# Reading a minibinder's interface with a DUF4219 protein

The target, a DUF4219 domain-containing protein from Anaeromyces robustus: MSNLNNDLNIRLNGNNFEVWHSIVMDTLYIKKLNKYAEKDIVKELQENGRSEEEIRKATIENKKARLIILTSINPAIAKDILKLESVFSIMTYLKGEYGEDETDMLYWANKIEKLKAKNIKEIPKILTKLDNILRI

The starting 74-residue minibinder: MKKAKKRKKRRKMILILLAFRVVYQLFERLEESFKKNADDDDDDGDEDAKEAYEKIKKQLIRYMRKLSRMFKKI

Predicted structure:
Amino acid sequence: MSNLNNDLNIRLNGNNFEVWHSIVMDTLYIKKLNKYAEKDIVKELQENGRSEEEIRKATIENKKARLIILTSINPAIAKDILKLESVFSIMTYLKGEYGEDETDMLYWANKIEKLKAKNIKEIPKILTKLDNILRI
Amino acid sequence: MKKAKKRKKRRKMILILLAFRVVYQLFERLEESFKKNADDDDDDGDEDAKEAYEKIKKQLIRYMRKLSRMFKKI
Repeated sequence: MSNLNNDLNIRLNGNNFEVWHSIVMDTLYIKKLNKYAEKDIVKELQENGRSEEEIRKATIENKKARLIILTSINPAIAKDILKLESVFSIMTYLKGEYGEDETDMLYWANKIEKLKAKNIKEIPKILTKLDNILRI
Repeated sequence: MKKAKKRKKRRKMILILLAFRVVYQLFERLEESFKKNADDDDDDGDEDAKEAYEKIKKQLIRYMRKLSRMFKKI
């Protein structure tokens, strides 16, 4: 089972990000590549001065994960990400462009509306929570 | 231009507007708390209570200005 999206004929097309993302993450997990979608592993190893062998191994694994993603998306969409080498950057871009903002917006709006101060000493903490939700 | 970027910008605007509402509610809570303490007449910590009130009030005013700047950048 090399790519679940190909087996199920699921390609990212701008309307199915959540289903596509779930299947892609499962595929990466099965192949033990999901960490490359969760952070920029190669960049982290380079910045921490890790060995050339560790960096090369991570680069190859990132390319394997990248190929899985590229073969699972509509060619028109793939064109937009060809210059992105990091799977983390690719996934961040795709989530930003094709993620369902309505579900995320309802979730965050609900979290904002539930912020209440039981006493005035809690107000600074609530302001910090607002900052975290709004992420400047 | 891309519909996804425009939709995302609009949604961030909505979240910022909801944050304004929360801050307004916090300001009302602060004023209610301070007014109730004044009505009790006997408060050994009147100067401490006023200092805490003013500190938090300044924080809320600063935060409203921050939200305004964020909203204008969108």

The binder's two helices lie against a mostly helical target surface, hydrophobic from Met105 to Ile136 but interspersed with acidic residues. All structures and outcomes here are computed, not measured. Each step mutates the parent sequence, the best binder so far, and only improvements are carried forward.

## Step 1: Lys2Ser + Lys8Gly

Is this variant a stronger binder? No, it is predicted to bind about as well. Position 2, in the opening loop, makes no lasting contact either way. In helix 1, Gly8 gives up a hydrogen bond to target Gly96's backbone, while binder Arg7 gains a possibly compensating salt bridge to target Asp101.

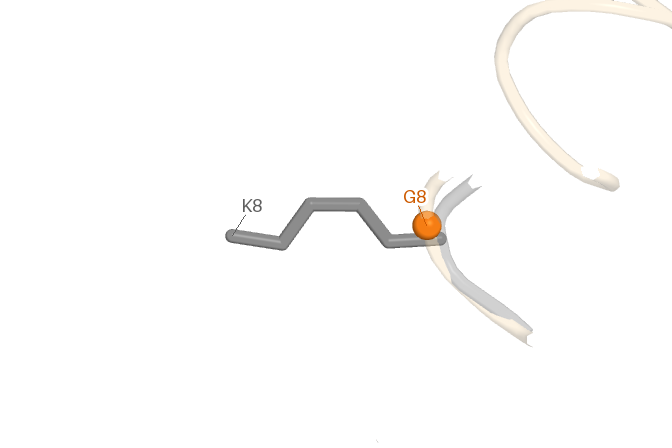
Lys8Gly, with the old side chain gray, the new residue orange, and no target residue (blue elsewhere) near enough to draw. The close-ups each come from a single predicted structure, whose polar contacts are dashed; some don't hold up in repeat predictions, and the text doesn't count them.

## Step 2: Leu26Ala + Arg29Lys + Leu60Phe

True or false: these mutations boost affinity. False; predicted affinity falls sharply, and no reliable complex emerges. In the parent, Leu26 (helix 1) and Leu60 (helix 2) flank target Ile123, while Arg29 hydrogen-bonds to the target backbone. Shrinking one leucine and enlarging the other may spoil the fit.

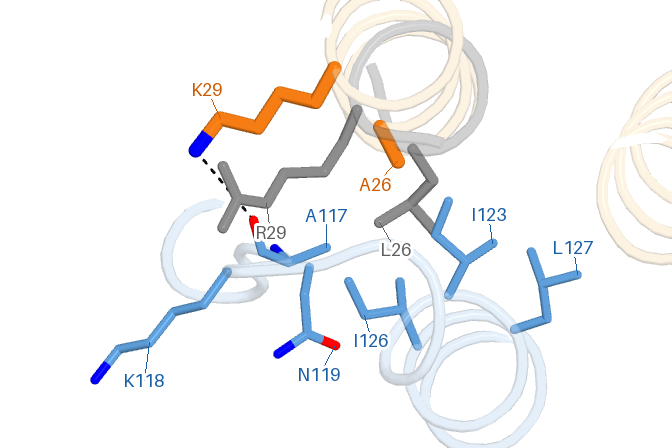
Leu26Ala and Arg29Lys beside target Ala117, Lys118, Ile123 and Ile126.

## Step 3: Val22Lys + Ile56Val + Leu60Ile

Would this trio tighten or loosen the grip? Neither, the prediction suggests. Lys22 keeps valine's contacts with target Ile112 and Leu130, presumably through its hydrocarbon stem, and adds backbone hydrogen bonds to Glu113 and Leu115. On helix 2, Val56 trades target Ile120 for Pro124, and Ile60 loses target Leu127.

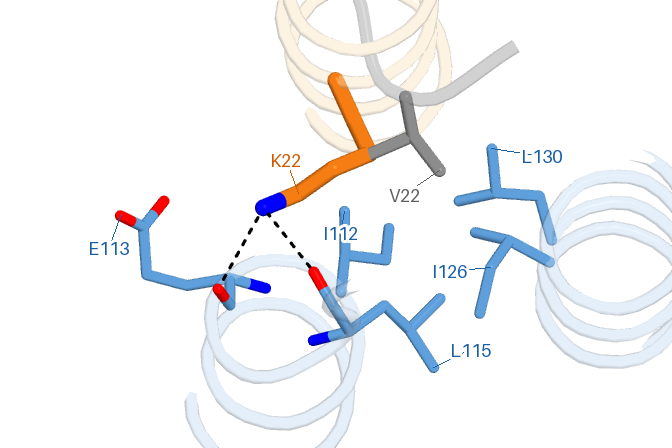
Val22Lys among target Ile112, Glu113, Leu115 and Leu130.

## Step 4: Lys12Val + Leu15Phe + Leu26Tyr

What happens to binding with these helix 1 mutations? Predicted binding drops steeply, leaving no trustworthy arrangement. Lys12 only grazes the target, but Leu15 nestles among target Met105, Trp108, Ala109 and Ile112. A ring there may be too bulky, or Tyr26's hydroxyl may suit its nonpolar surroundings poorly.

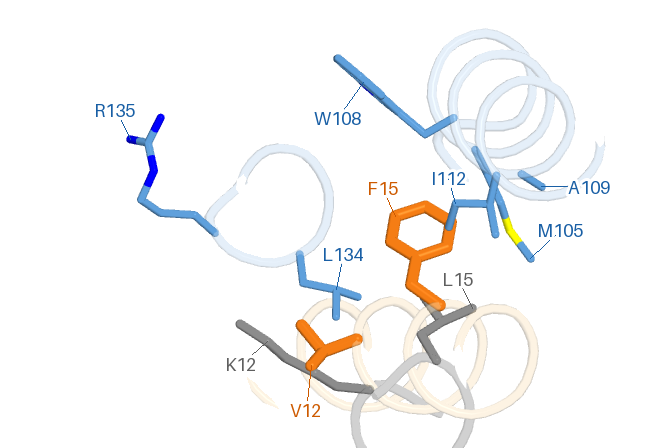
Leu15Phe and Lys12Val near target Met105, Trp108, Ile112 and Leu134.

## Step 5: Leu26Gln + Ile56Leu + Tyr63Ala

Is this variant a stronger binder? No, it is predicted to be weaker. On helix 2, Tyr63 covers target Leu127 and Leu130 and hydrogen-bonds to Asp131; alanine retains only Leu127. Polar Gln26 loses target Ile126. These losses probably outweigh Leu56's added contact with target Pro124.

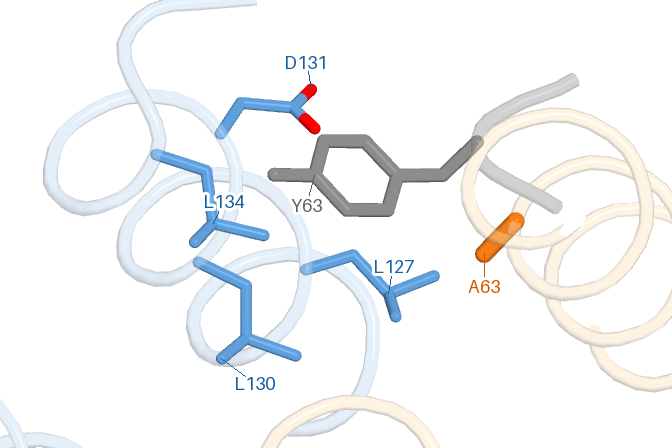
Tyr63Ala facing target Leu127, Leu130 and Asp131.

## Step 6: Arg11Asn + Lys12Glu + Leu18Met

True or false: these helix 1 mutations raise affinity. False; computed affinity stays level. Asn11 still meets target Met105, and Glu12 loses only glancing contacts. Met18, flexible and hydrophobic, preserves leucine's contacts with target Ala109 and Ile112 and adds Glu113.

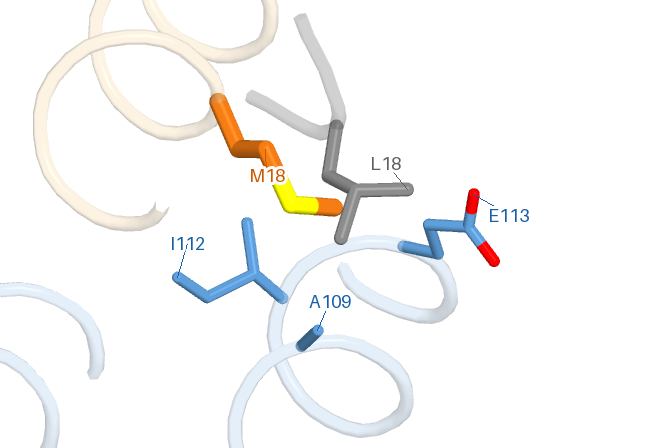
Leu18Met against target Ala109, Ile112 and Glu113.

## Step 7: Lys8Asn + Val22Phe

Would this pair tighten or loosen the grip? Loosen it considerably, by prediction. Phe22 leaves target Leu130 and reaches Leu115 and Ile126. The binder shifts, losing Leu26's contacts and Arg21's salt bridge to target Glu113. The rigid ring is the likelier cause, since step 1 tolerates losing Lys8's hydrogen bond.

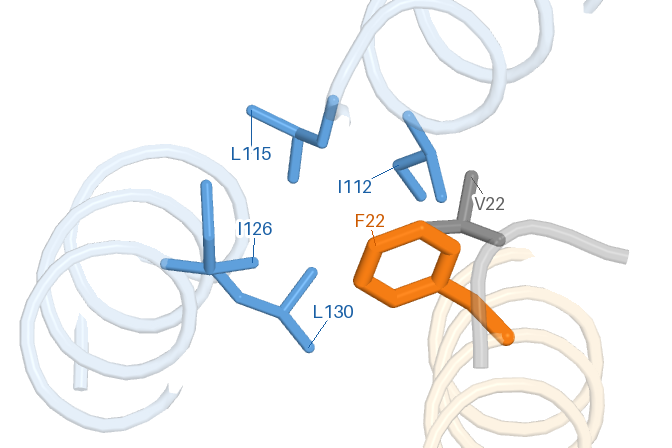
Val22Phe among target Ile112, Leu115, Ile126 and Leu130.

## Step 8: Lys8Arg + Ala19Leu + Leu67Gln

What happens to binding here? It is expected to decrease greatly, with no dependable docking. In the parent, helix 1's small Ala19 sits against target Leu130, so leucine may crowd it. Arg8 and Gln67, which replaces a helix 2 leucine skimming target Leu134, could also contribute.

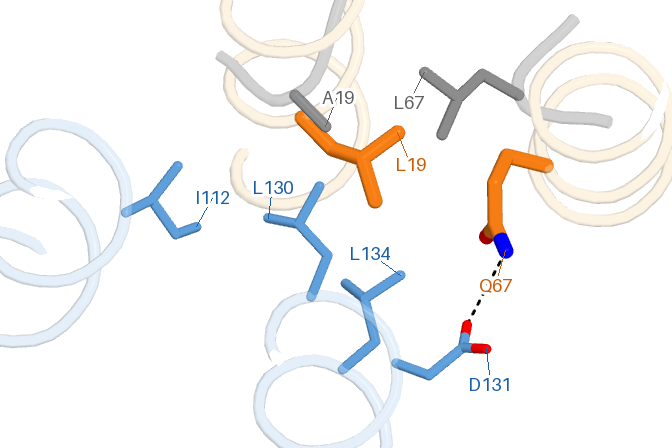
Ala19Leu and Leu67Gln near target Leu130, Asp131 and Leu134.

## Step 9: Lys3Pro + Arg29Leu

Is this variant a stronger binder? Yes, it is predicted to be stronger, and it becomes the parent sequence. Leu29 exchanges arginine's backbone hydrogen bonds for close contact with target Ala117, Asn119 and Ile120, plausibly extending the hydrophobic interface. At helix 1's start, Pro3 meets target Tyr98, where lysine made no lasting contact. Either mutation could be responsible.

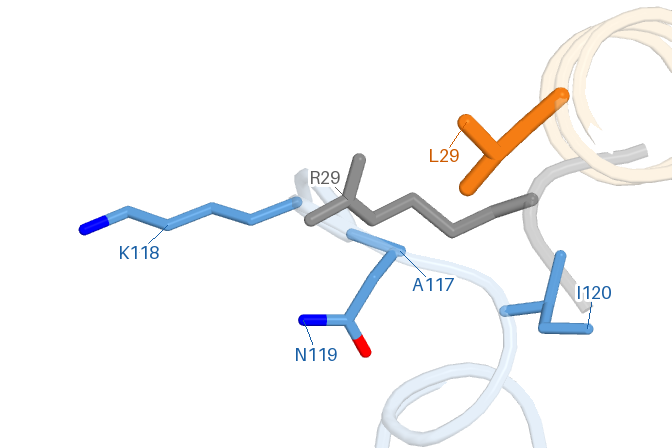
Arg29Leu beside target Ala117, Lys118, Asn119 and Ile120.

## Step 10: Pro3Phe + Arg11Val + Leu26Phe

True or false: this combination improves affinity. False; modelled affinity holds about even. Phe26 keeps target Ile123 and Ile126 and adds Ala117 and Leu127, so a nonpolar ring can fit. Val11 retains target Met105, but Phe3 loses Tyr98, and binder Tyr63 loses a hydrogen bond to target Asp131.

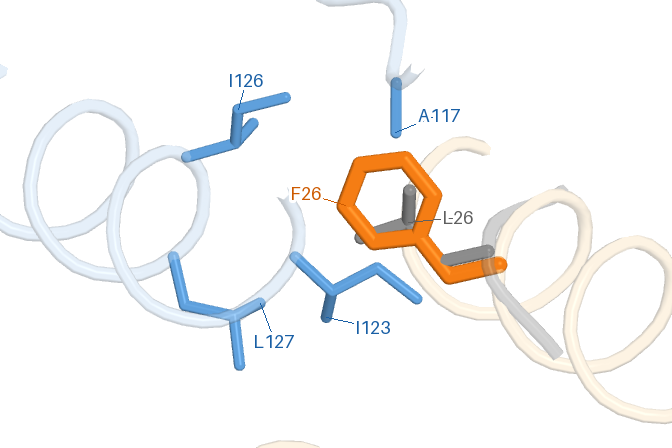
Leu26Phe with target Ala117, Ile123, Ile126 and Leu127.

## Step 11: Ala4Gly + Ile16Leu

Would these helix 1 mutations tighten or loosen the grip? Likely neither, as modelled. Gly4 loses alanine's backbone hydrogen bond to target Glu97. Leu16 meets target Leu134 more fully than isoleucine does, but binder Met70 loses that same partner, suggesting an even trade.

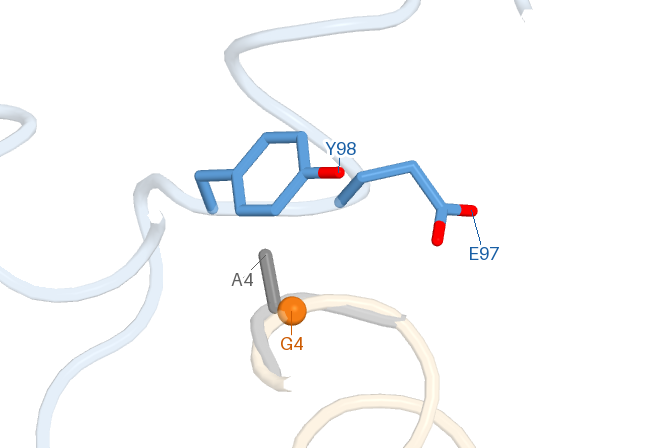
Ala4Gly near target Glu97 and Tyr98.

## Step 12: Val22Ala + Lys66Phe

What happens to binding with this pair? Predicted binding decreases. Ala22 keeps target Leu130 but no longer reaches Ile112. On helix 2, uncharged Phe66 cannot reproduce lysine's salt bridge to target Asp131. Either loss could matter.

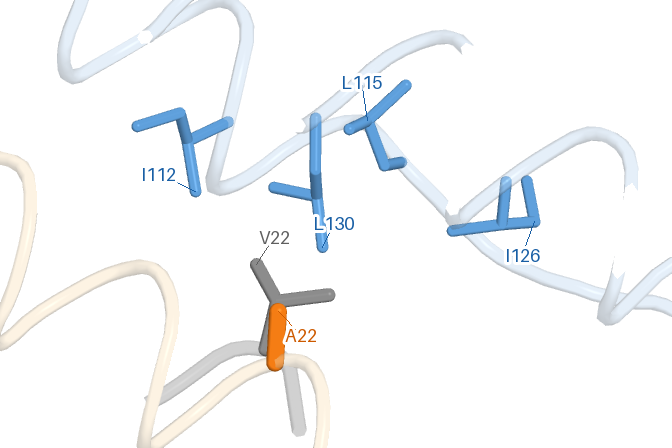
Val22Ala between target Ile112 and Leu130.

## Step 13: Lys2Asn + Ala19Trp + Leu26Ile

Is this variant a stronger binder? No, it is predicted to be much weaker, without a credible complex. Lys2 only brushes the target. As in step 8, enlarging Ala19 probably crowds target Leu130, although Ile26's different branching may also disturb the fit.

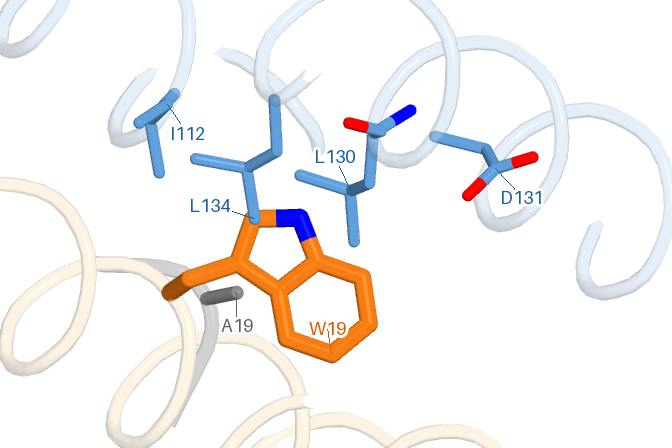
Ala19Trp near target Ile112, Leu130 and Leu134.

## Step 14: Arg11Leu + Lys12Arg + Ile56Val

True or false: these mutations boost affinity. False; expected affinity is little changed. Leu11 maintains contact with target Met105, and Arg12 preserves lysine's hydrogen bond to target Leu134's backbone. Shorter Val56 holds target Ile123 but loses Ile120.

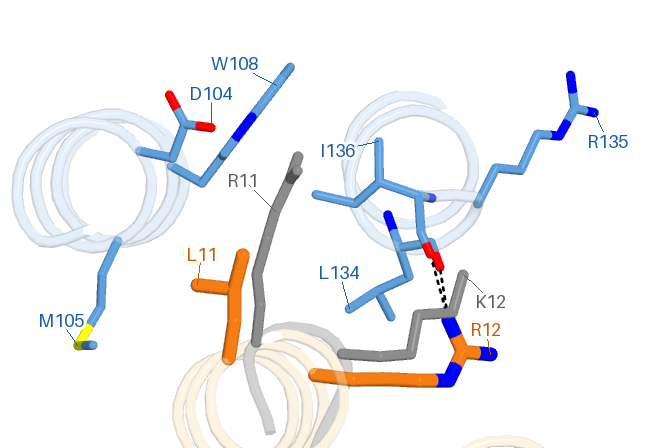
Arg11Leu and Lys12Arg near target Met105, Trp108 and Leu134.

## Step 15: Arg7Lys + Leu26Gln + Lys66Tyr

Would this trio tighten or loosen the grip? The prediction is that it loosens. Lys7 loses arginine's hydrogen bond to target Gly99's backbone. Gln26 keeps both target isoleucines but puts a polar amide against them. Tyr66 reduces the salt bridge with target Asp131 to a hydrogen bond, and binder Tyr63 loses contacts there. Each may contribute.

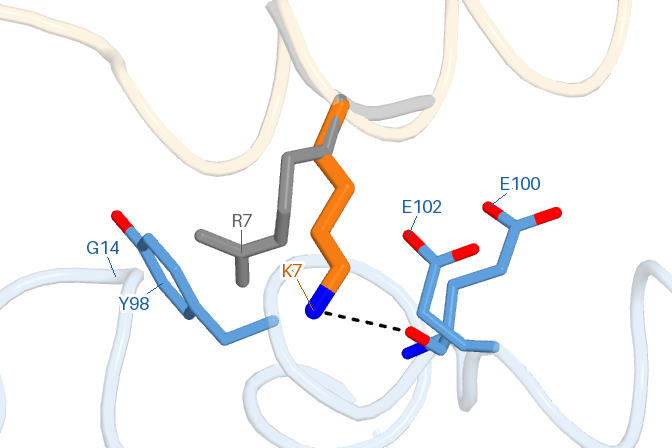
Arg7Lys near target Tyr98, Glu100 and Glu102.

## Step 16: Lys2Ser + Arg11Asn + Ile56Leu

What happens to binding with these three? Predicted binding increases, making this the parent sequence. Leu56 adds target Pro124 to Ile120 and Ile123. Asn11 keeps target Met105 and hydrogen-bonds to Asp101's backbone, while Ser2 makes no lasting contact. Each appears earlier in a combination that brings no gain, so context seems to matter and none earns sole credit.

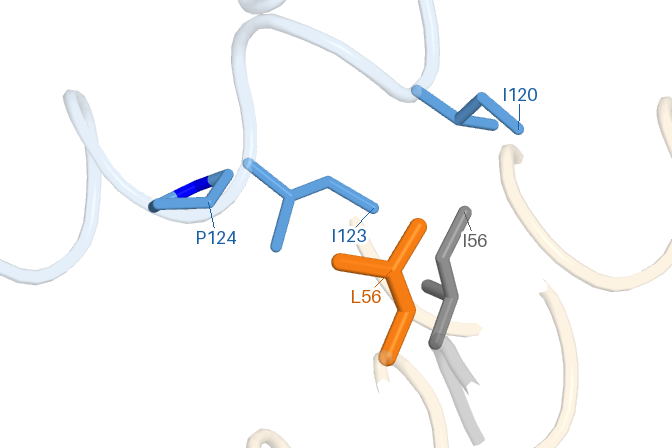
Ile56Leu against target Ile120, Ile123 and Pro124.

## Step 17: Met13Arg + Gln59Met

Is this variant a stronger binder? No, its predicted binding is about the same. Position 13 in helix 1 stays clear of the target. On helix 2, nonpolar Met59 keeps target Leu127 and adds Pro124, perhaps offset by binder Arg21 losing its salt bridge to target Glu113.

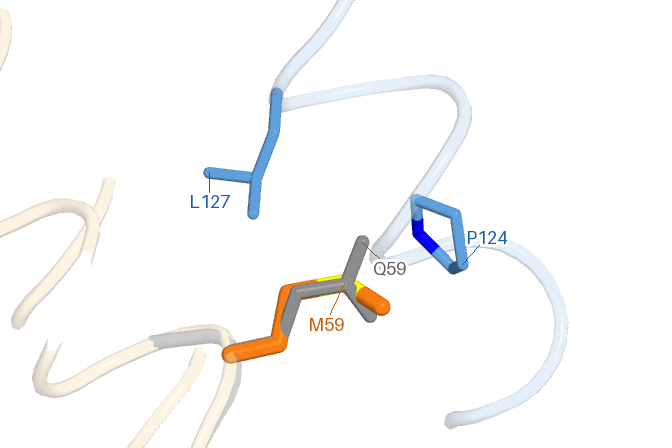
Gln59Met beside target Pro124 and Leu127.

## The resulting binder

The best design, from step 16: MSPAKKRKKRNKMILILLAFRVVYQLFELLEESFKKNADDDDDDGDEDAKEAYEKLKKQLIRYMRKLSRMFKKI

It carries Lys2Ser + Lys3Pro + Arg11Asn + Arg29Leu + Ile56Leu and is predicted to bind better than the start, with a confidently modelled interface.

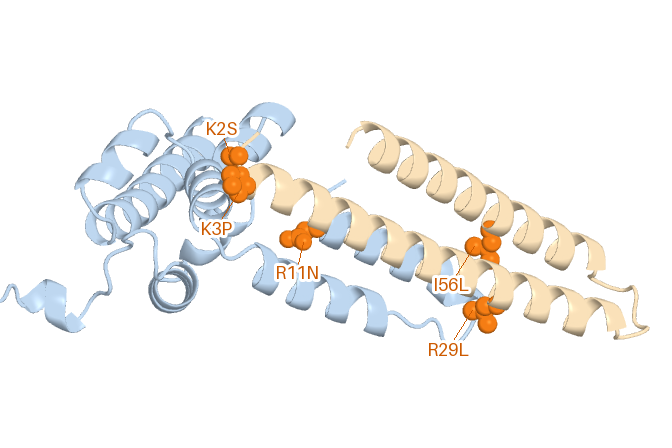
The final complex, with the target pale blue, the binder pale orange and the changed side chains as orange spheres.

## What this target wants

The predictions favor a fitted hydrophobic face. Binder Leu15, Leu18, Ala19 and Val22 cover the target around Ile112 and Leu130, while Leu26, Leu29, Leu30, Leu56 and Leu60 cover Ile120 through Leu127. Around these, they favor keeping binder Tyr63 and Lys66 at target Asp131, and arginines 7, 10 and 21 opposite target Asp101, Glu102 and Glu113. Binder positions 11 and 12 accept varied side chains.

Though always tested alongside other mutations, the changes the predictions disfavor are bulk at 19, rings at 15, 22 or 66, alanine at 22, 26 or 63, and polar groups at 26. Shape seems as important as hydrophobicity: position 22 tolerates flexible lysine, and a phenylalanine ring appears to fit at 26 but not at 22.